Biochemist: This site on small ubiquitin-related modifier mixes acidic side chains with exposed hydrophobic ones. How can a helical minibinder cover the greasy parts without paying too much to strip water from the charges?

The target is: MSDREVKPSTEDLGDKIKNEDIKLKVIGQDSSEIYFKVKMTTPLEKLKESYCERQGVPVNSLRFLFEGQRIADNHTPKELGMEEDDVIEVYWEQMGGHSAV

The starting binder is: PDSIEEIPLKRQFRHTLERFYKFIREFYYYLRLLRQYRGHPIAAEIRAAIRETYLKIIRTFGNLIRIPNMIAAARRRRRRRERQRRGRGGRRNN

Predicted starting complex, target first:
Amino acid sequence: MSDREVKPSTEDLGDKIKNEDIKLKVIGQDSSEIYFKVKMTTPLEKLKESYCERQGVPVNSLRFLFEGQRIADNHTPKELGMEEDDVIEVYWEQMGGHSAV
Amino acid sequence: PDSIEEIPLKRQFRHTLERFYKFIREFYYYLRLLRQYRGHPIAAEIRAAIRETYLKIIRTFGNLIRIPNMIAAARRRRRRRERQRRGRGGRRNN
């Protein structure tokens, strides 16, 4: 008897497929972790703004990366292929040599 | 000036690779599921999930190509900076 093909209920299958809201983890350079709940089709601009507000910095002072991609304001989790518990990493926007020297 | 960039990029590459294999497994899972539910109303949602998973596979594969190039560029910048710092470091005598 093989149990390789477990058949989920149609209700469980529907929930897994739709993926309407996901929880994303944003990790700062200080290793702090903040979670955001976002819709798959909503631009990530609000997430970036909320994070910067919590950190007390201007929104254009930080860059947000996912899988080596810089997250633009109009990017959505769906466009970037994000899923539950995916990680966004945050770095300071470098203005040249001043802060790096 | 970007010596610290390599560590996050290597971490992101590893995570991207894990996601790539996960999406491949999901793609074939949904293909099997479609066979089981072909006549059921949920089949349309299963087909949409297959398409979305395929796009995720393509996207993550593109990232798997892009990240190593970014790592190589960061290494070139670090080596250049290290040559400059070695000249300055000898002057500082620490």
């Amino acid at each position: 008897m093989s149990d390789r093909e477990v058949k989920p209920s149609t209700e469980d299958l529907g929930d897994k497929i739709k993926n309407e809201d996901i929880k994303l983890k944003v990790i700062g350079q200080d290793s702090s972790e903040i979670y955001f709940k976002v819709k798959m089709t909503t631009p990530l601009e609000k997430l970036k703004e909320s994070y910067c507000e919590r950190q007390g910095v201007p929104v254009n002072s930080l860059r947000f990366l996912f899988e080596g991609q810089r997250i633009a304001d109009n990017h959505t989790p769906k466009e970037l292929g994000m899923e539950e518990d995916d990680v966004i990493e945050v770095y300071w926007e470098q203005m040249g040599g001043h802060s790096a020297v | 000036p970007d010596s610290i960039e390599e560590i996050p990029l290597k971490r992101q590459f590893r995570h991207t690779l894990e996601r790539f294999y996960k999406f491949i497994r999901e793609f074939y899972y949904y293909l099997r599921l479609l066979r089981q539910y072909r006549g059921h109303p949920i089949a349309a949602e299963i087909r949409a999930a297959i398409r979305e998973t395929y796009l995720k596979i393509i996207r993550t594969f593109g990232n798997l190509i892009r990240i190593p190039n970014m790592i190589a560029a960061a290494r070139r910048r670090r080596r250049r900076r290290e040559r400059q710092r070695r000249g300055r470091g000898g002057r500082r005598n620490n």

Structural biologist: We can weigh each variant against the best design so far, the reference. The structures and the effect of every mutation are inferred from computer predictions, not measured.

Biochemist: Take R19I, in the binder's first helix. What does Arg19 touch?

Structural biologist: The starting binder cannot be placed reliably, so its contacts are unknown. The mutation is expected to hurt. The variant's position is also uncertain, leaving no structural explanation, and Arg19 stays.

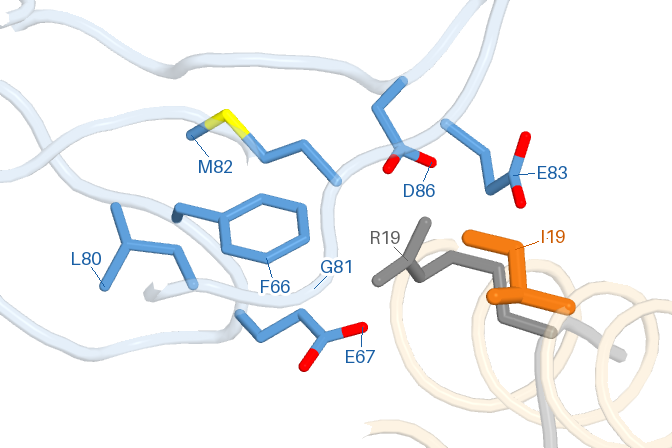
R19I, with the old side chain gray, the new one orange, and target residues including Phe66, Glu67 and Asp86 blue. Each close-up shows one of several predicted models, with close polar atoms joined by dashes; only those that persist from model to model count as bonds in the text.

Biochemist: What about P8Q, earlier in that helix?

Structural biologist: Pro8 likewise has no assignable contacts. The modelled interface improves, and this becomes the reference. The binder now settles into place, with Gln8 hydrogen-bonding to target Glu89 and resting against Tyr91. Those contacts may anchor it, and replacing proline may also steady the helix.

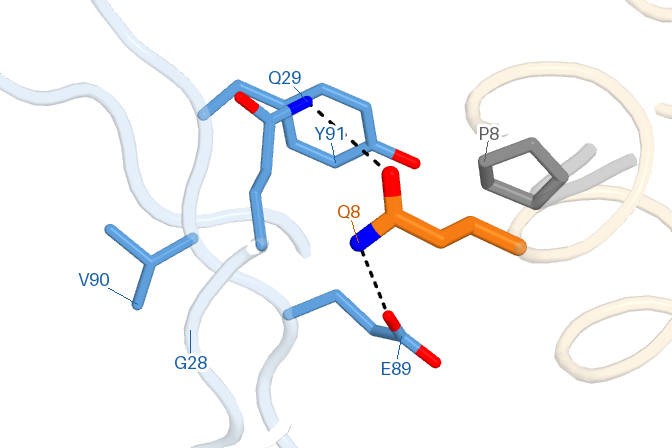
P8Q beside target Gln29, Glu89 and Tyr91.

Biochemist: And Q12N, one turn along?

Structural biologist: Gln12 lies against target Glu89 and hydrogen-bonds to Tyr91 and the Gly68 backbone. The modelled interface deteriorates sharply, so Gln12 stays. The variant has no dependable placement; asparagine keeps the amide but probably lacks the reach.

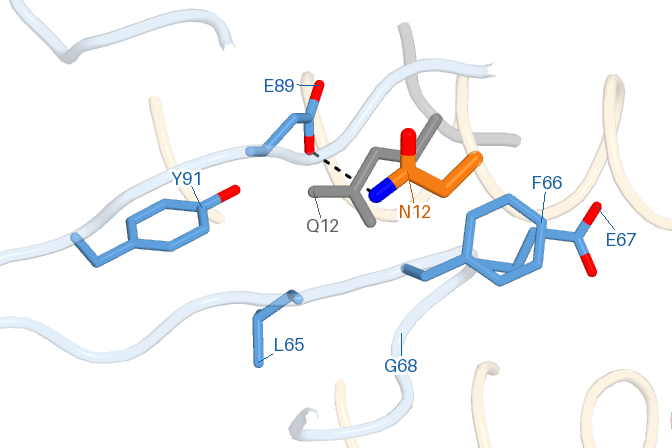
Q12N among target Gly68, Glu89 and Tyr91.

Biochemist: E26R reverses a charge in the first helix. What is nearby?

Structural biologist: Glu26 sits close to the target's Glu83, also negative. The mutation is expected to help and is carried forward. Arg26 forms a salt bridge with Glu83, plausibly turning repulsion into attraction. Elsewhere, binder His15 gains contact with target Val87, while binder Gln8 loses its hydrogen bond to Glu89.

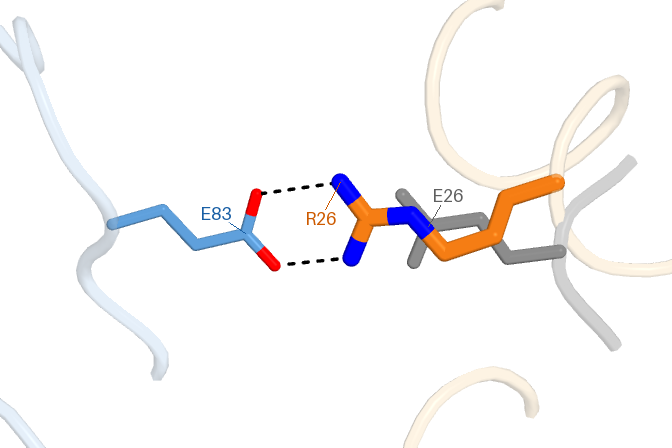
E26R beside target Glu83.

Biochemist: What does R19W do?

Structural biologist: In this reference, Arg19 lies along target Phe66, forms salt bridges with Glu67 and Asp86, and hydrogen-bonds to the Gly81 backbone. Tryptophan is expected to hurt badly and is dropped. The binder's position becomes uncertain. Like isoleucine, tryptophan lacks the positive charge this acidic spot seems to need.

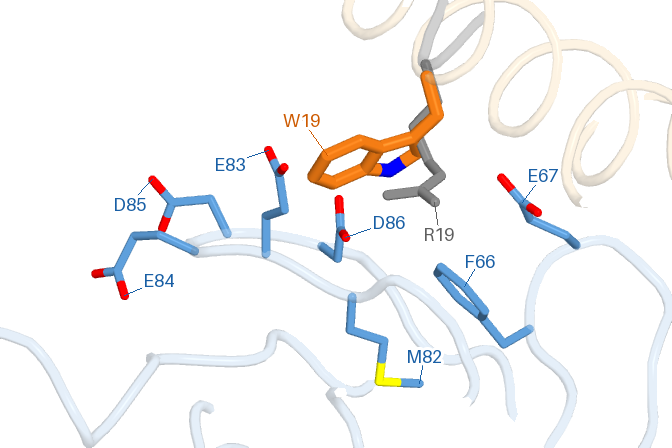
R19W overlaid on the reference pose, near target Phe66, Glu67 and Asp86.

Biochemist: How about E45I, in the second helix?

Structural biologist: Glu45 only grazes target Leu13. The modelled interface is essentially unchanged, and the reference stands. Ile45 sits more fully against Leu13, but that hydrophobic contact apparently adds little.

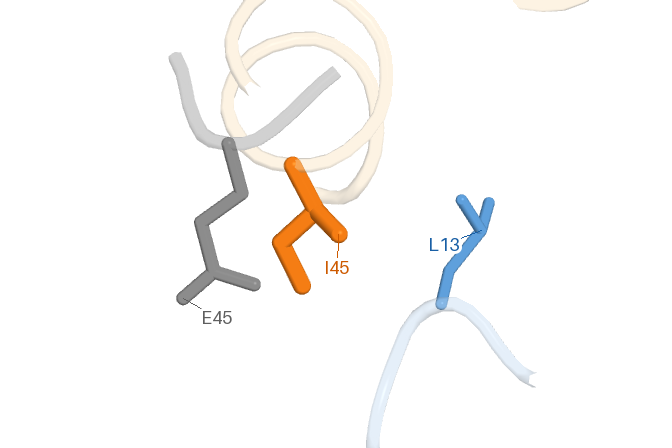
E45I beside target Leu13.

Biochemist: And next door, I46V?

Structural biologist: Ile46 also just brushes target Leu13. No real difference is expected, so isoleucine stays. Valine keeps the same light touch, suggesting that the extra carbon matters little.

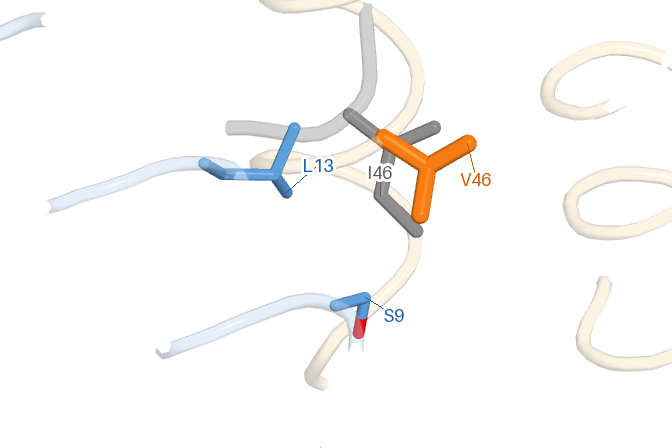
I46V near target Ser9 and Leu13.

Biochemist: What happens with R26D?

Structural biologist: Arg26 pairs with target Glu83. The modelled interface deteriorates, and arginine is retained. Aspartate puts like charges together again, and the binder shifts, its Tyr30 leaving target Leu13 and its Ile67 leaving target Gly68. Both acids fare worse than arginine here, which points to charge as the cause.

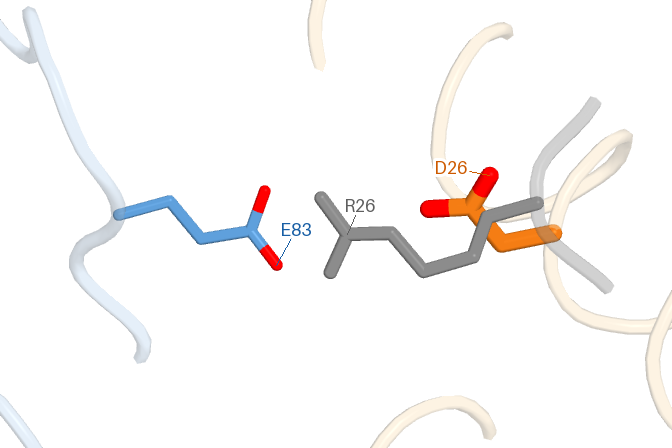
R26D beside target Glu83.

Biochemist: And F23D, a turn earlier?

Structural biologist: Phe23 rests against the same target Glu83. This mutation is expected to hurt severely and is not kept. No reliable arrangement emerges, perhaps because aspartate removes a broad packing surface while bringing negative charge toward an acid.

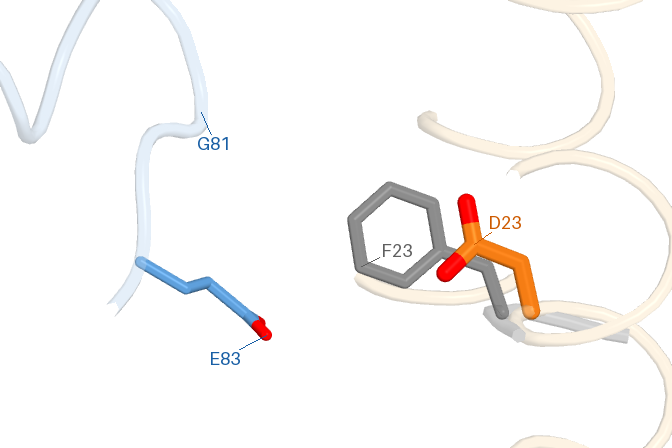
F23D overlaid on the reference pose, near target Gly81 and Glu83.

Biochemist: E45Q removes a charge. How does it fare?

Structural biologist: Glu45 has just its glancing contact with target Leu13. The modelled interface holds level, and the reference stays. Glutamine touches Leu13 as lightly; taken with isoleucine, this suggests a tolerant position.

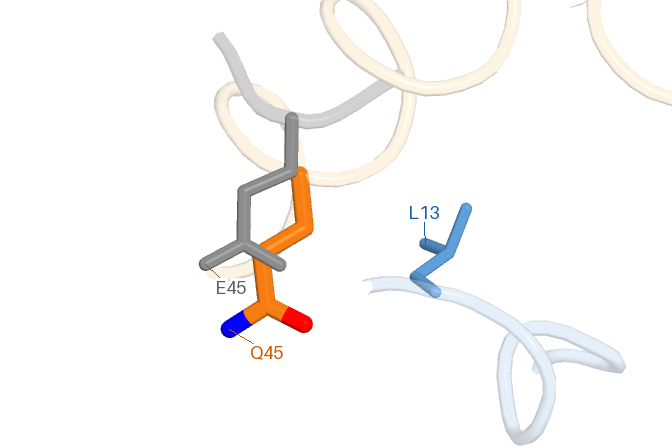
E45Q beside target Leu13.

Biochemist: What about F23H together with R38A?

Structural biologist: Phe23 leans on target Glu83, while Arg38, in a binder loop, has no lasting target contact. The modelled interface deteriorates greatly, and neither mutation is kept. His23 touches and hydrogen-bonds to Glu83, but the binder shifts. Its Gln12 gains a hydrogen bond to target Glu89, and its Leu33 and Tyr37 replace Tyr30 against target Leu13. Losing phenylalanine could be responsible, consistent with F23D, but the mutations' effects cannot be separated.

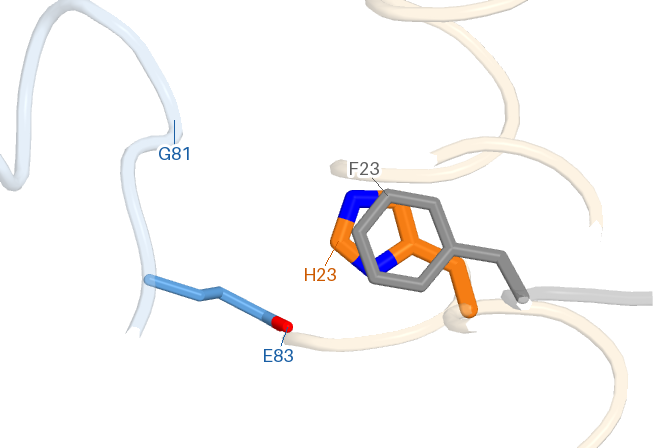
F23H near target Gly81 and Glu83.

Biochemist: And R59F, in the second helix?

Structural biologist: Arg59 lies against target Leu80. Phenylalanine is expected to hurt a great deal, so arginine remains. The ring loses Leu80 and merely skims target Glu79. A flexible, positive side chain may suit this acidic edge better than a rigid ring.

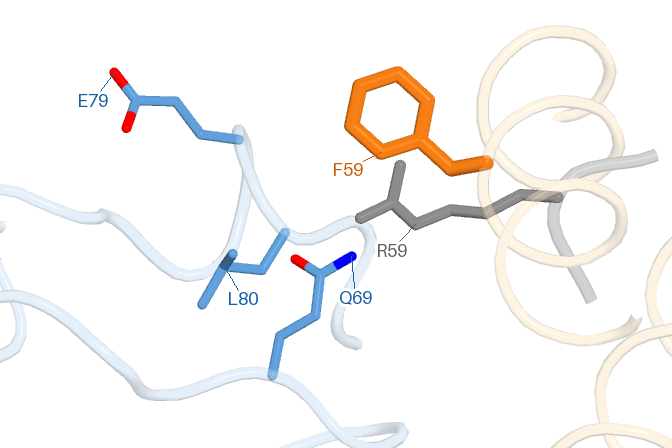
R59F near target Gln69, Glu79 and Leu80.

Biochemist: What does Q12M do?

Structural biologist: Gln12 now contacts target Leu65 and Glu89 and hydrogen-bonds to the Gly68 backbone. The modelled interface improves, giving a new reference. Met12 gives up that bond but nestles among target Leu65, Glu67, Glu89 and Tyr91. Binder Gln8 gains hydrogen bonds to target Gln29 and Glu89, although binder Ile67 leaves Gly68. Given the asparagine result, length and packing seem to matter more than an amide.

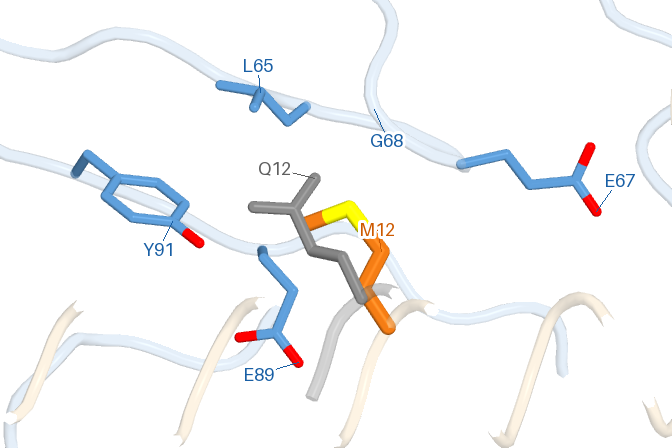
Q12M among target Leu65, Glu67, Glu89 and Tyr91.

Biochemist: How about L9A with R80A?

Structural biologist: Leu9, in the first helix, scarcely reaches target Tyr91; Arg80, in the second, has no consistent target partner. The pair is expected to help, and both join the reference. The alanines engage the target no more than their predecessors, and binder Tyr30 loses a hydrogen bond to the target's Asp12 backbone. The contacts don't explain the gain, and neither mutation can take sole credit.

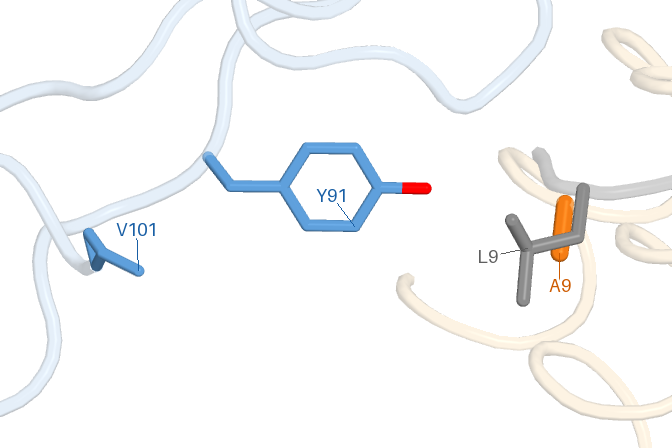
L9A near target Tyr91 and Val101.

Biochemist: And I67K, in the second helix?

Structural biologist: Binder Ile67 sits against target Glu67. The modelled interface deteriorates steeply, so isoleucine stays. Despite the nearby acid, lysine finds no stable partner. Binder Ile4 and Arg11 also lose contact with target Gln29 and Ile27, respectively. Nonpolar packing against the glutamate's carbon chain may be what counts here.

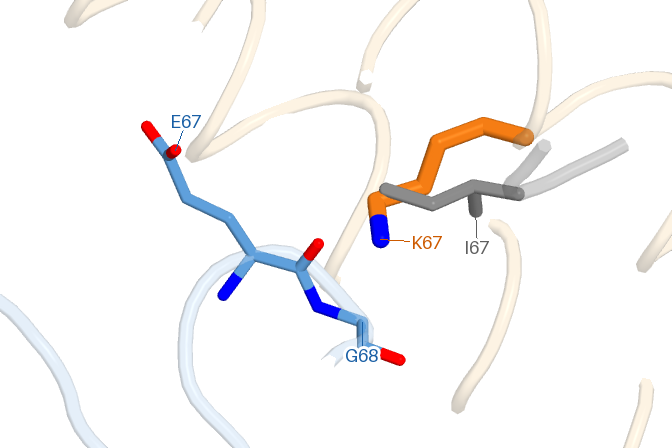
I67K near target Glu67 and Gly68.

Biochemist: What about Y30T, in the first helix?

Structural biologist: Tyr30 rests on target Leu13. The mutation is expected to be roughly neutral and is not carried forward. Threonine makes no persistent target contact, again suggesting that Leu13 contributes little.

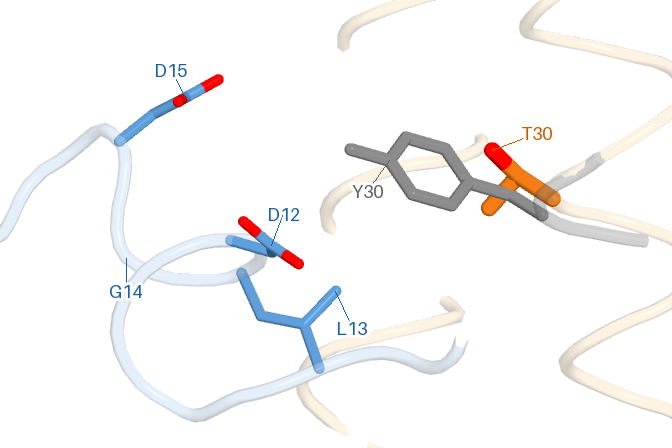
Y30T near target Asp12, Leu13 and Asp15.

Biochemist: Which design is best overall?

Structural biologist: The one carrying P8Q, L9A, Q12M, E26R and R80A. Its modelled interface is confidently placed and greatly improved over the start.

Its sequence is: PDSIEEIQAKRMFRHTLERFYKFIRRFYYYLRLLRQYRGHPIAAEIRAAIRETYLKIIRTFGNLIRIPNMIAAARRRRRARERQRRGRGGRRNN

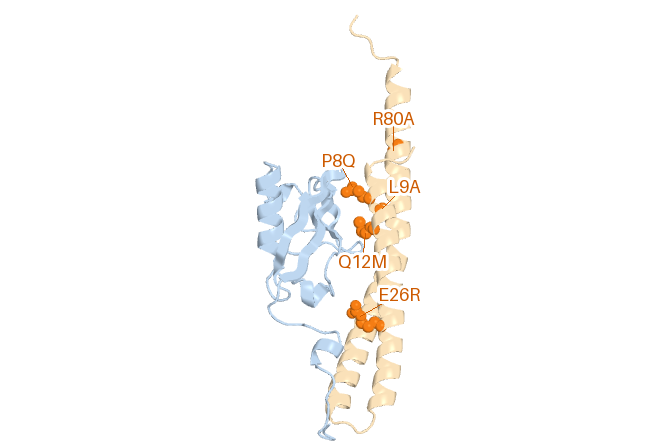
The final complex, with the target pale blue, the binder pale orange and side chains that differ from the start as orange spheres.

Biochemist: So what does this target want from a binder?

Structural biologist: The predictions favor a first helix presenting positive charge to the target's acidic loops: Arg19 to Glu67 and Asp86, and Arg26 to Glu83, with binder Phe23 packed alongside. Toward the target's strands, they favor a hydrogen-bonding Gln8 and a long, nonpolar Met12, both near target Glu89 and Tyr91. On the second helix, they favor keeping Arg59 against target Leu80 and Ile67 against target Glu67. Binder positions 30, 45 and 46, around target Leu13, appear forgiving.

They argue against acids at binder positions 23 and 26, hydrophobic replacements for Arg19 or Arg59, and shortening position 12. Nor does every target acid invite a positive partner: at binder position 67, the predictions favor isoleucine over lysine.